# Design review: a minibinder against a Microbacterium AbiEi domain protein

The starting design was a 63-residue, three-helix minibinder. It sat with helix 2, helix 3 and the loop between them against its target, an AbiEi antitoxin C-terminal domain-containing protein from Microbacterium.

Target sequence: MVSPFLYFPGERLSLAELTAACLDGLLTPIGEGFMPADAVETSWMRARSLAPLIGDRWAAVRVTAAWVHGAVELEPSRHHLQRASAERARAPRASGVITHDVRIAPADVLVIAGVRVASPERTLVDLARSADADDLAAARAWGGSDPALVASARAWLSRHPRFPYGRRADEVLATTARR

Starting binder sequence: YMEELKKVVAEAVEEYDPDDDLDEAILDAFRAALGEDPDDKLPIREYEELIRLAYKLYEEKNA

The binder's Asp39, Leu42, Ile44 and Tyr47 gathered around target Tyr165, while its Asp23 and Tyr55 rested against target Val102. Binder Asp28, Asp40, Glu48 and Glu59 formed salt bridges with target Arg162, Arg167, Arg62 and Arg88, respectively.

All structures and outcomes here came from computational prediction, and none was measured. Each trial was compared with the baseline, the best design up to that point.

## Trial 1: Pro38→Trp

Pro38, in the binder's loop, only grazed target Tyr165. Mutating it to tryptophan was predicted to stabilize the complex greatly, and the variant became the baseline.

Trp38 lay against target Pro164 and Tyr165, and binder Asp23 and Glu36 gained salt bridges to target Arg83 and Arg162, respectively. The broad indole probably helped by covering two rings that proline had left largely untouched.

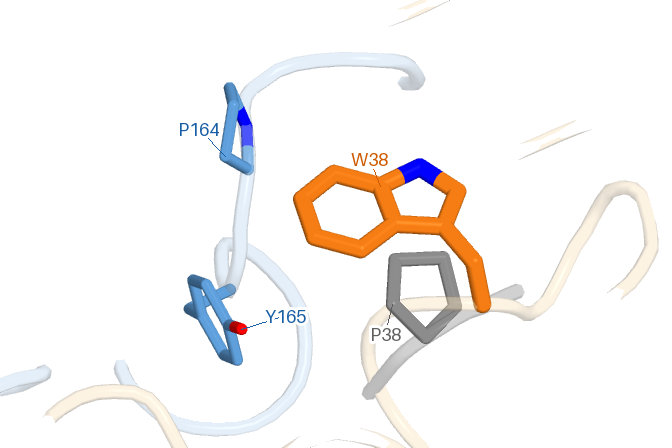
Pro38→Trp beside target Pro164 and Tyr165, with the old side chain gray, the new one orange and target residues blue. Throughout, dashed lines are the polar contacts of just the one model drawn; the description keeps to bonds found in a majority of the models.

## Trial 2: Asp39→Glu

In the baseline, loop residue Asp39 touched target Tyr165, hydrogen-bonded to its backbone and formed a salt bridge with target Arg167. With glutamate there, predicted binding was far worse.

Glu39 kept the Tyr165 contacts and reached target Pro164, but lost the salt bridge. One extra methylene probably left the carboxylate unable to serve the backbone and the arginine at once.

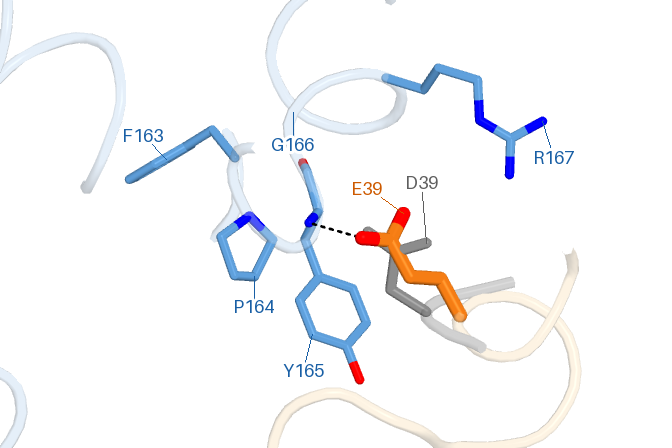
Asp39→Glu with the target stretch from Phe163 to Arg167.

## Trial 3: Leu42→Asp

Binder Leu42, also in the loop, hydrogen-bonded to target Tyr165 through its own backbone. The aspartate variant was expected to bind far less tightly than the baseline.

It could not be placed reliably on the target, so its contacts were unknown. Trading a hydrophobic side chain for a charge may have removed support for the loop.

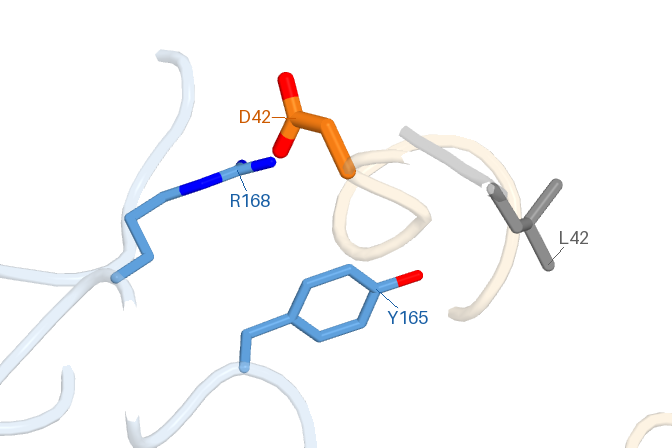
Leu42→Asp laid onto the earlier design's pose, near target Tyr165 and Arg168.

## Trial 4: Glu11→Lys and Asp37→Lys

Glu11 in helix 1 had no lasting target contact, while loop residue Asp37 formed a salt bridge with target Arg167. With both mutated to lysine, the modelled interaction gained strength, and the pair was carried forward.

Lys11 also stayed off the target, and Lys37 lay against Arg167. The contacts did not explain a gain that came with a lost salt bridge, and neither mutation could be credited alone.

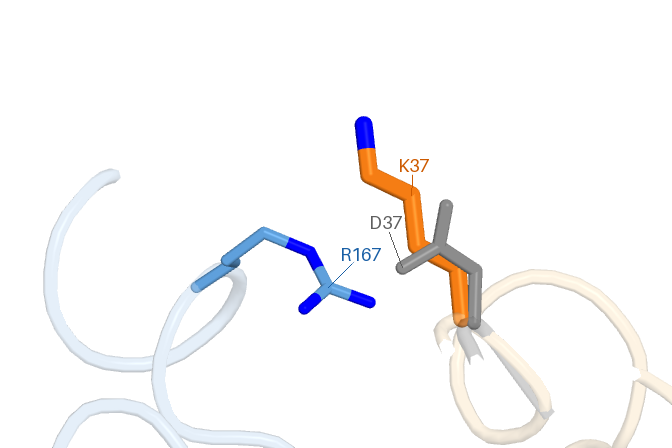
Asp37→Lys beside target Arg167.

## Trial 5: Asp23→Trp

Asp23 in helix 2 paired with target Arg83, touched Val102 and hydrogen-bonded to the backbone of Arg103. The tryptophan substitution sharply reduced predicted affinity.

Trp23 contacted target Val102 and Pro164 but made neither polar contact, and binder Ile51 came away from Val102. A bulky, uncharged ring was probably a poor match for this arginine-flanked site.

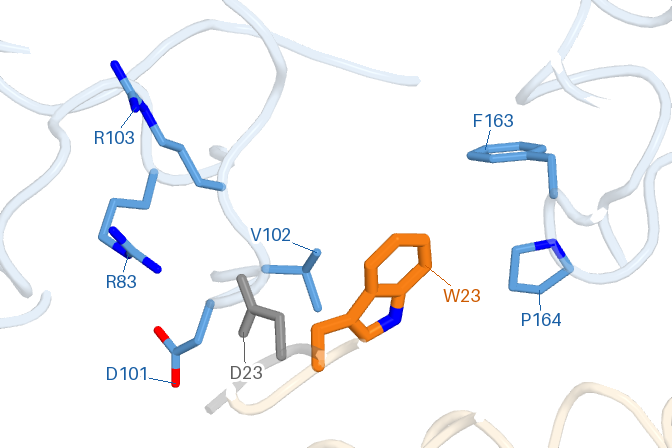
Asp23→Trp among target Arg83, Val102, Arg103 and Pro164.

## Trial 6: Leu42→Tyr

Binder Leu42 met the target only through its backbone hydrogen bond to Tyr165. Once tyrosine took its place, the binder was predicted to bind much more loosely.

The hydrogen bond survived and new contacts appeared elsewhere, so the interface did not explain the loss. Since aspartate had also fared badly, leucine's size and aliphatic character may have mattered for shaping the loop.

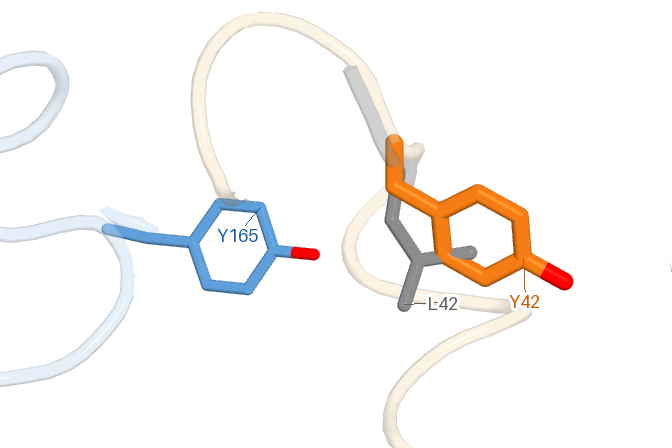
Leu42→Tyr beside target Tyr165.

## Trial 7: Tyr58→Glu

Tyr58 in helix 3 leaned against target Arg88. The mutation to glutamate stabilized the modelled complex and joined the baseline.

Glu58 formed a salt bridge with Arg88, and this charge pairing was the likely benefit. Other contacts moved too: binder Asp28 paired with target Arg162, and binder Tyr47 and Tyr55 regained target Pro164 and Val102, respectively. Binder Asp23 lost its links to target Arg83 and Arg103, which suggested that they were dispensable.

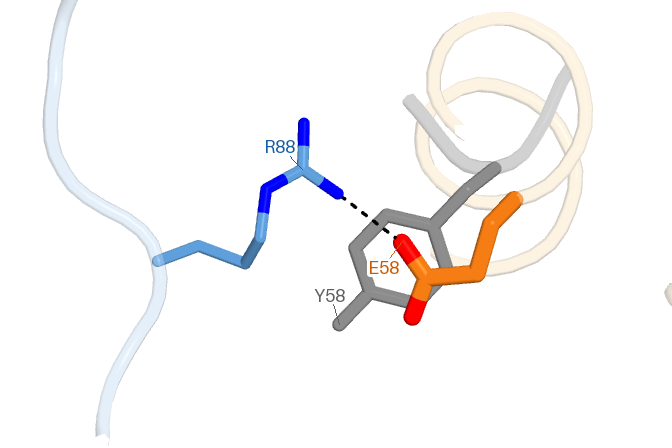
Tyr58→Glu beside target Arg88.

## Trial 8: Leu22→Phe

Leu22 in helix 2 made no consistent contact with the target. With phenylalanine there, predicted binding was essentially unaffected, and the baseline stood.

Phe22 did not engage the target either. Changes elsewhere may have cancelled out, as when target Arg162 switched partners from binder Asp28 to Glu36.

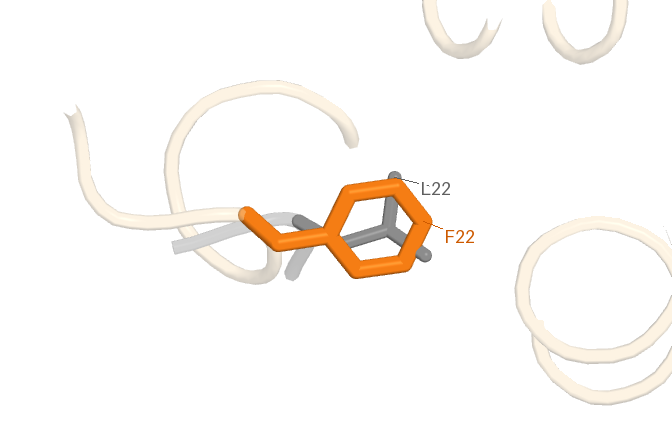
Leu22→Phe, with no target residue close enough to draw.

## Trial 9: Asp39→Glu and Tyr47→Trp

Binder Asp39 linked target Tyr165 and Arg167, while Tyr47 in helix 3 covered target Pro164 and Tyr165. The double variant was expected to bind far less tightly than the baseline.

Trp47 kept both partners, but Glu39 again lacked the Arg167 salt bridge. Binder Lys37 also left Arg167, and Trp38 left Pro164. Given trial 2, Glu39 could have accounted for the loss, leaving the effect of Trp47 unknown.

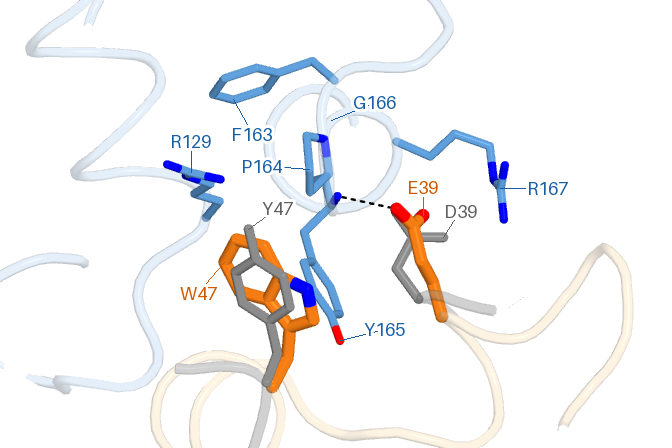
Asp39→Glu and Tyr47→Trp with target Arg129 and the stretch from Phe163 to Arg167.

## Trial 10: Arg31→Met

Arg31 in helix 2 held its positive charge close to target Arg162. In the prediction, the methionine variant kept roughly the strength of the baseline, and it was not retained.

Met31 only brushed Arg162, which gained a salt bridge to binder Glu24. Any repulsion between the two arginines had apparently cost little.

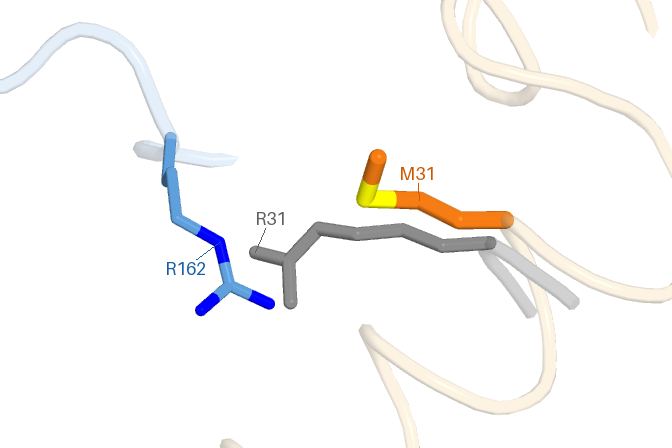
Arg31→Met beside target Arg162.

## Trial 11: Arg31→Gly

This mutation removed the same binder side chain altogether from beside target Arg162. It was about neutral for predicted affinity, and Arg31 stayed.

Gly31 had no lasting target contact. Together with the methionine result, this suggested that the side chain here contributed little either way.

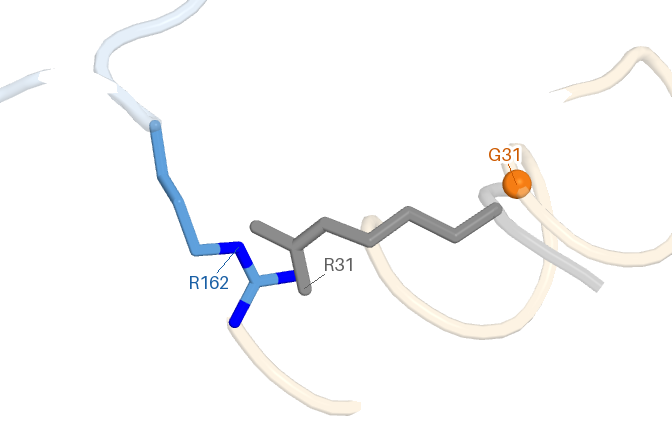
Arg31→Gly beside target Arg162.

## Trial 12: Tyr1→Gly

Tyr1, at the binder's N-terminus, had no regular partner on the target. Once glycine replaced it, the binder was predicted to bind more tightly, and this became the baseline.

Gly1 had no partner either, and the interface contacts offered no explanation for the gain.

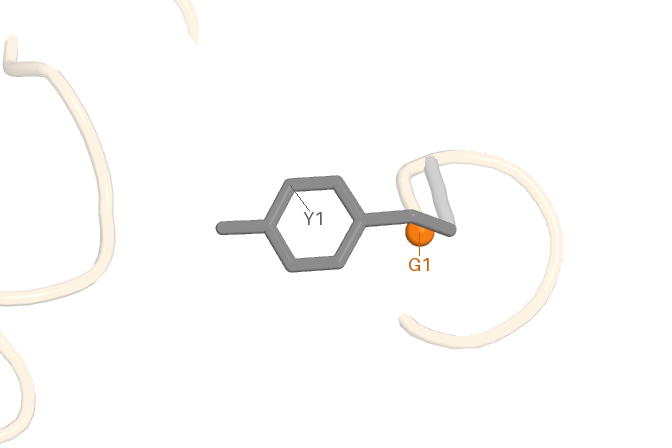
Tyr1→Gly, with no target residue near enough to show.

## Trial 13: Asp40→Glu

Asp40 in the binder's loop formed a salt bridge with target Arg167. Glutamate left the predicted stability of the complex about unchanged and was not kept.

Glu40 preserved the bridge, although binder Lys37 lost touch with Arg167. Unlike position 39, this site seemed to accept either length of acid, perhaps because it had only one partner to reach.

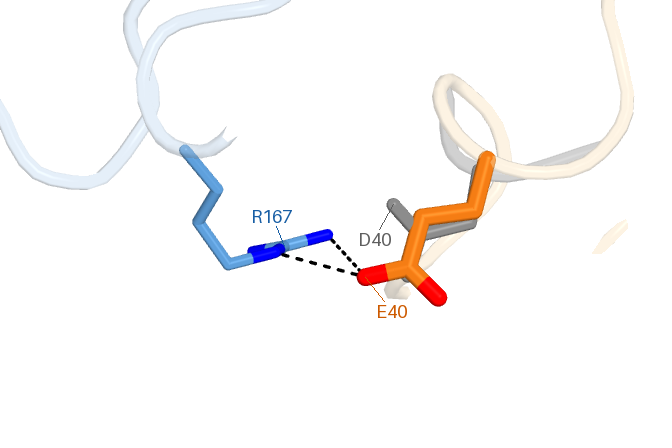
Asp40→Glu beside target Arg167.

## Trial 14: Ile44→Gly

Ile44 in helix 3 nestled against target Arg129, Ala131 and Tyr165. With glycine there, computed binding was largely unaffected, and the baseline stood.

Gly44 barely reached Ala131 and Tyr165, and binder Arg45 lost Ala131. A new hydrogen bond from the backbone of binder Pro43 to Tyr165 may have compensated, or the isoleucine mattered less than its contacts implied.

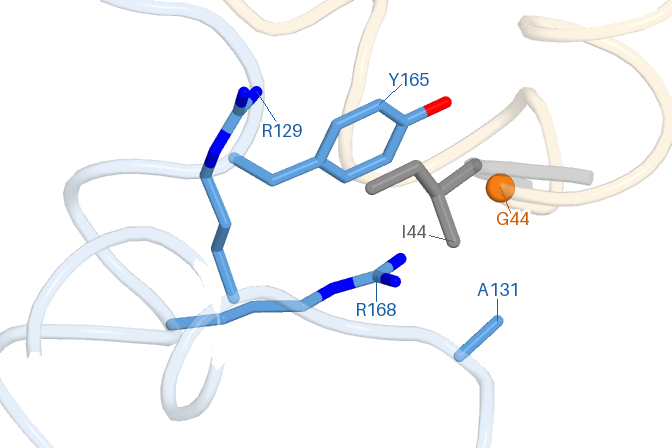
Ile44→Gly among target Arg129, Ala131, Tyr165 and Arg168.

## Trial 15: Asp23→Arg and Tyr55→Phe

Binder Asp23 touched target Val102, and Tyr55 in helix 3 lay across target Arg88, Asp101 and Val102. The double variant was expected to bind much less tightly than the baseline.

The binder shifted on the target. Arg23 contacted Val102 and Pro164, Phe55 only skimmed Asp101 and Val102, and binder Ile44 lost target Arg129. A positive charge near the target's arginines, the missing tyrosine hydroxyl, or both may have been responsible.

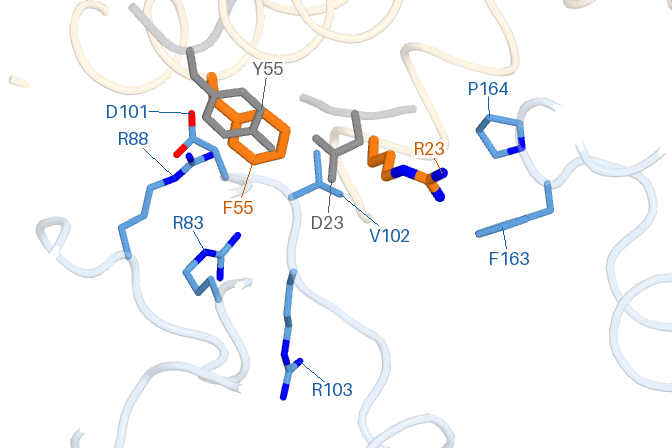
Asp23→Arg and Tyr55→Phe with target Arg83, Arg88, Asp101, Val102, Arg103 and Pro164.

## Trial 16: Glu58→Gly

Binder Glu58 held the salt bridge to target Arg88. With glycine, the modelled interaction lost strength against the baseline.

Gly58 scarcely met Arg88, and binder Tyr47 came off target Pro164. This supported the value of the charge pair, though glycine may also have loosened the helix.

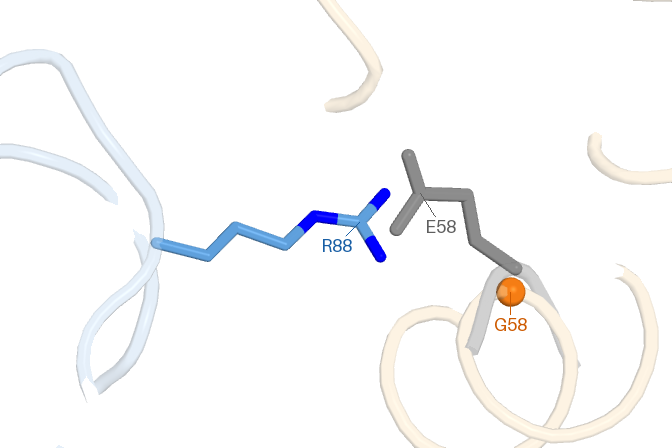
Glu58→Gly beside target Arg88.

## Trial 17: Asp23→Glu

Binder Asp23 rested on target Val102. The glutamate substitution was roughly neutral for predicted affinity and was not carried forward.

Glu23 kept the same contact. Set beside the tryptophan and arginine variants, this suggested that a modestly sized acid suited the site, with its exact length unimportant.

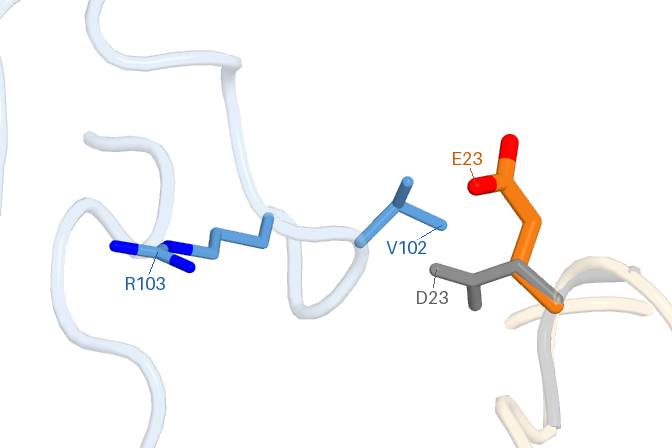
Asp23→Glu beside target Val102 and Arg103.

## Trial 18: Pro43→Ala

Pro43, at the end of the binder's loop, made only glancing contact with target Tyr165. With alanine in place, the binder was predicted to bind much as before, and proline stayed.

The Ala43 backbone hydrogen-bonded to Tyr165, but this apparently added little around a residue that was already well engaged.

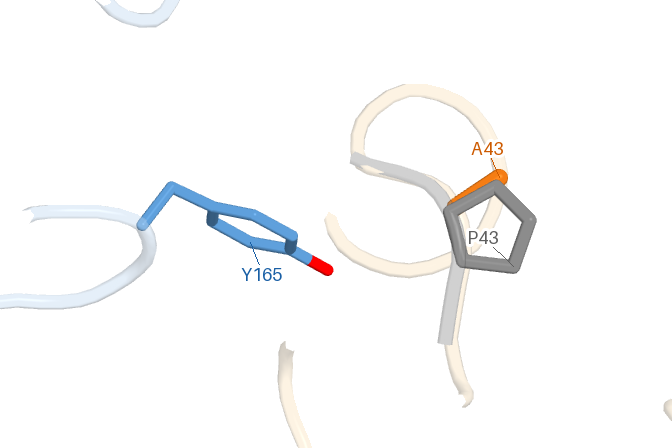
Pro43→Ala beside target Tyr165.

## The final design

The best design was the baseline set in trial 12, carrying Tyr1→Gly, Glu11→Lys, Asp37→Lys, Pro38→Trp and Tyr58→Glu. It was predicted to bind far better than the starting design, and its interface was modelled with confidence.

Final binder sequence: GMEELKKVVAKAVEEYDPDDDLDEAILDAFRAALGEKWDDKLPIREYEELIRLAYKLEEEKNA

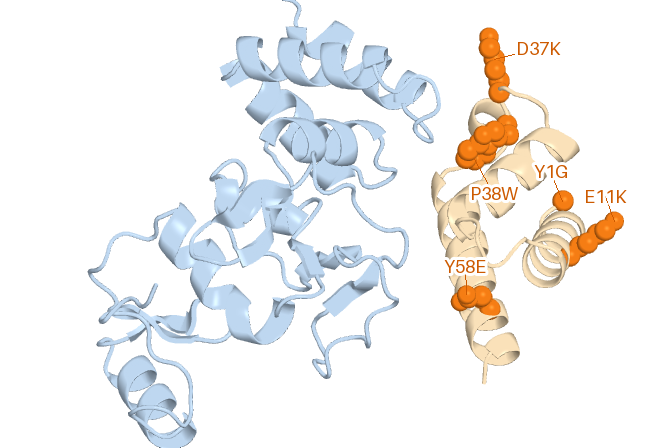
The final complex, with the target pale blue, the binder pale orange and the side chains that differ from the start as orange spheres.

## What this target wants from a binder

The predictions favored a binder loop fitted closely around target Pro164, Tyr165 and Arg167. That meant tryptophan at binder position 38 to cover the two rings, aspartate at 39 to reach both the Tyr165 backbone and Arg167, and leucine at 42, probably to support the loop. They also favored glutamate at 58 opposite target Arg88, and accepted either acid at 23 and 40. Not every acid near an arginine was needed, since the design improved when Asp37 and Glu11 became lysines together.

The changes to avoid were a longer acid at binder position 39, aspartate or tyrosine at 42, tryptophan at 23, glycine at 58, and Arg23 combined with Phe55. Positions 22, 31, 43 and 44 tolerated the mutations tried without predicted benefit, so contacts gained or lost were not by themselves a reliable guide to a better design.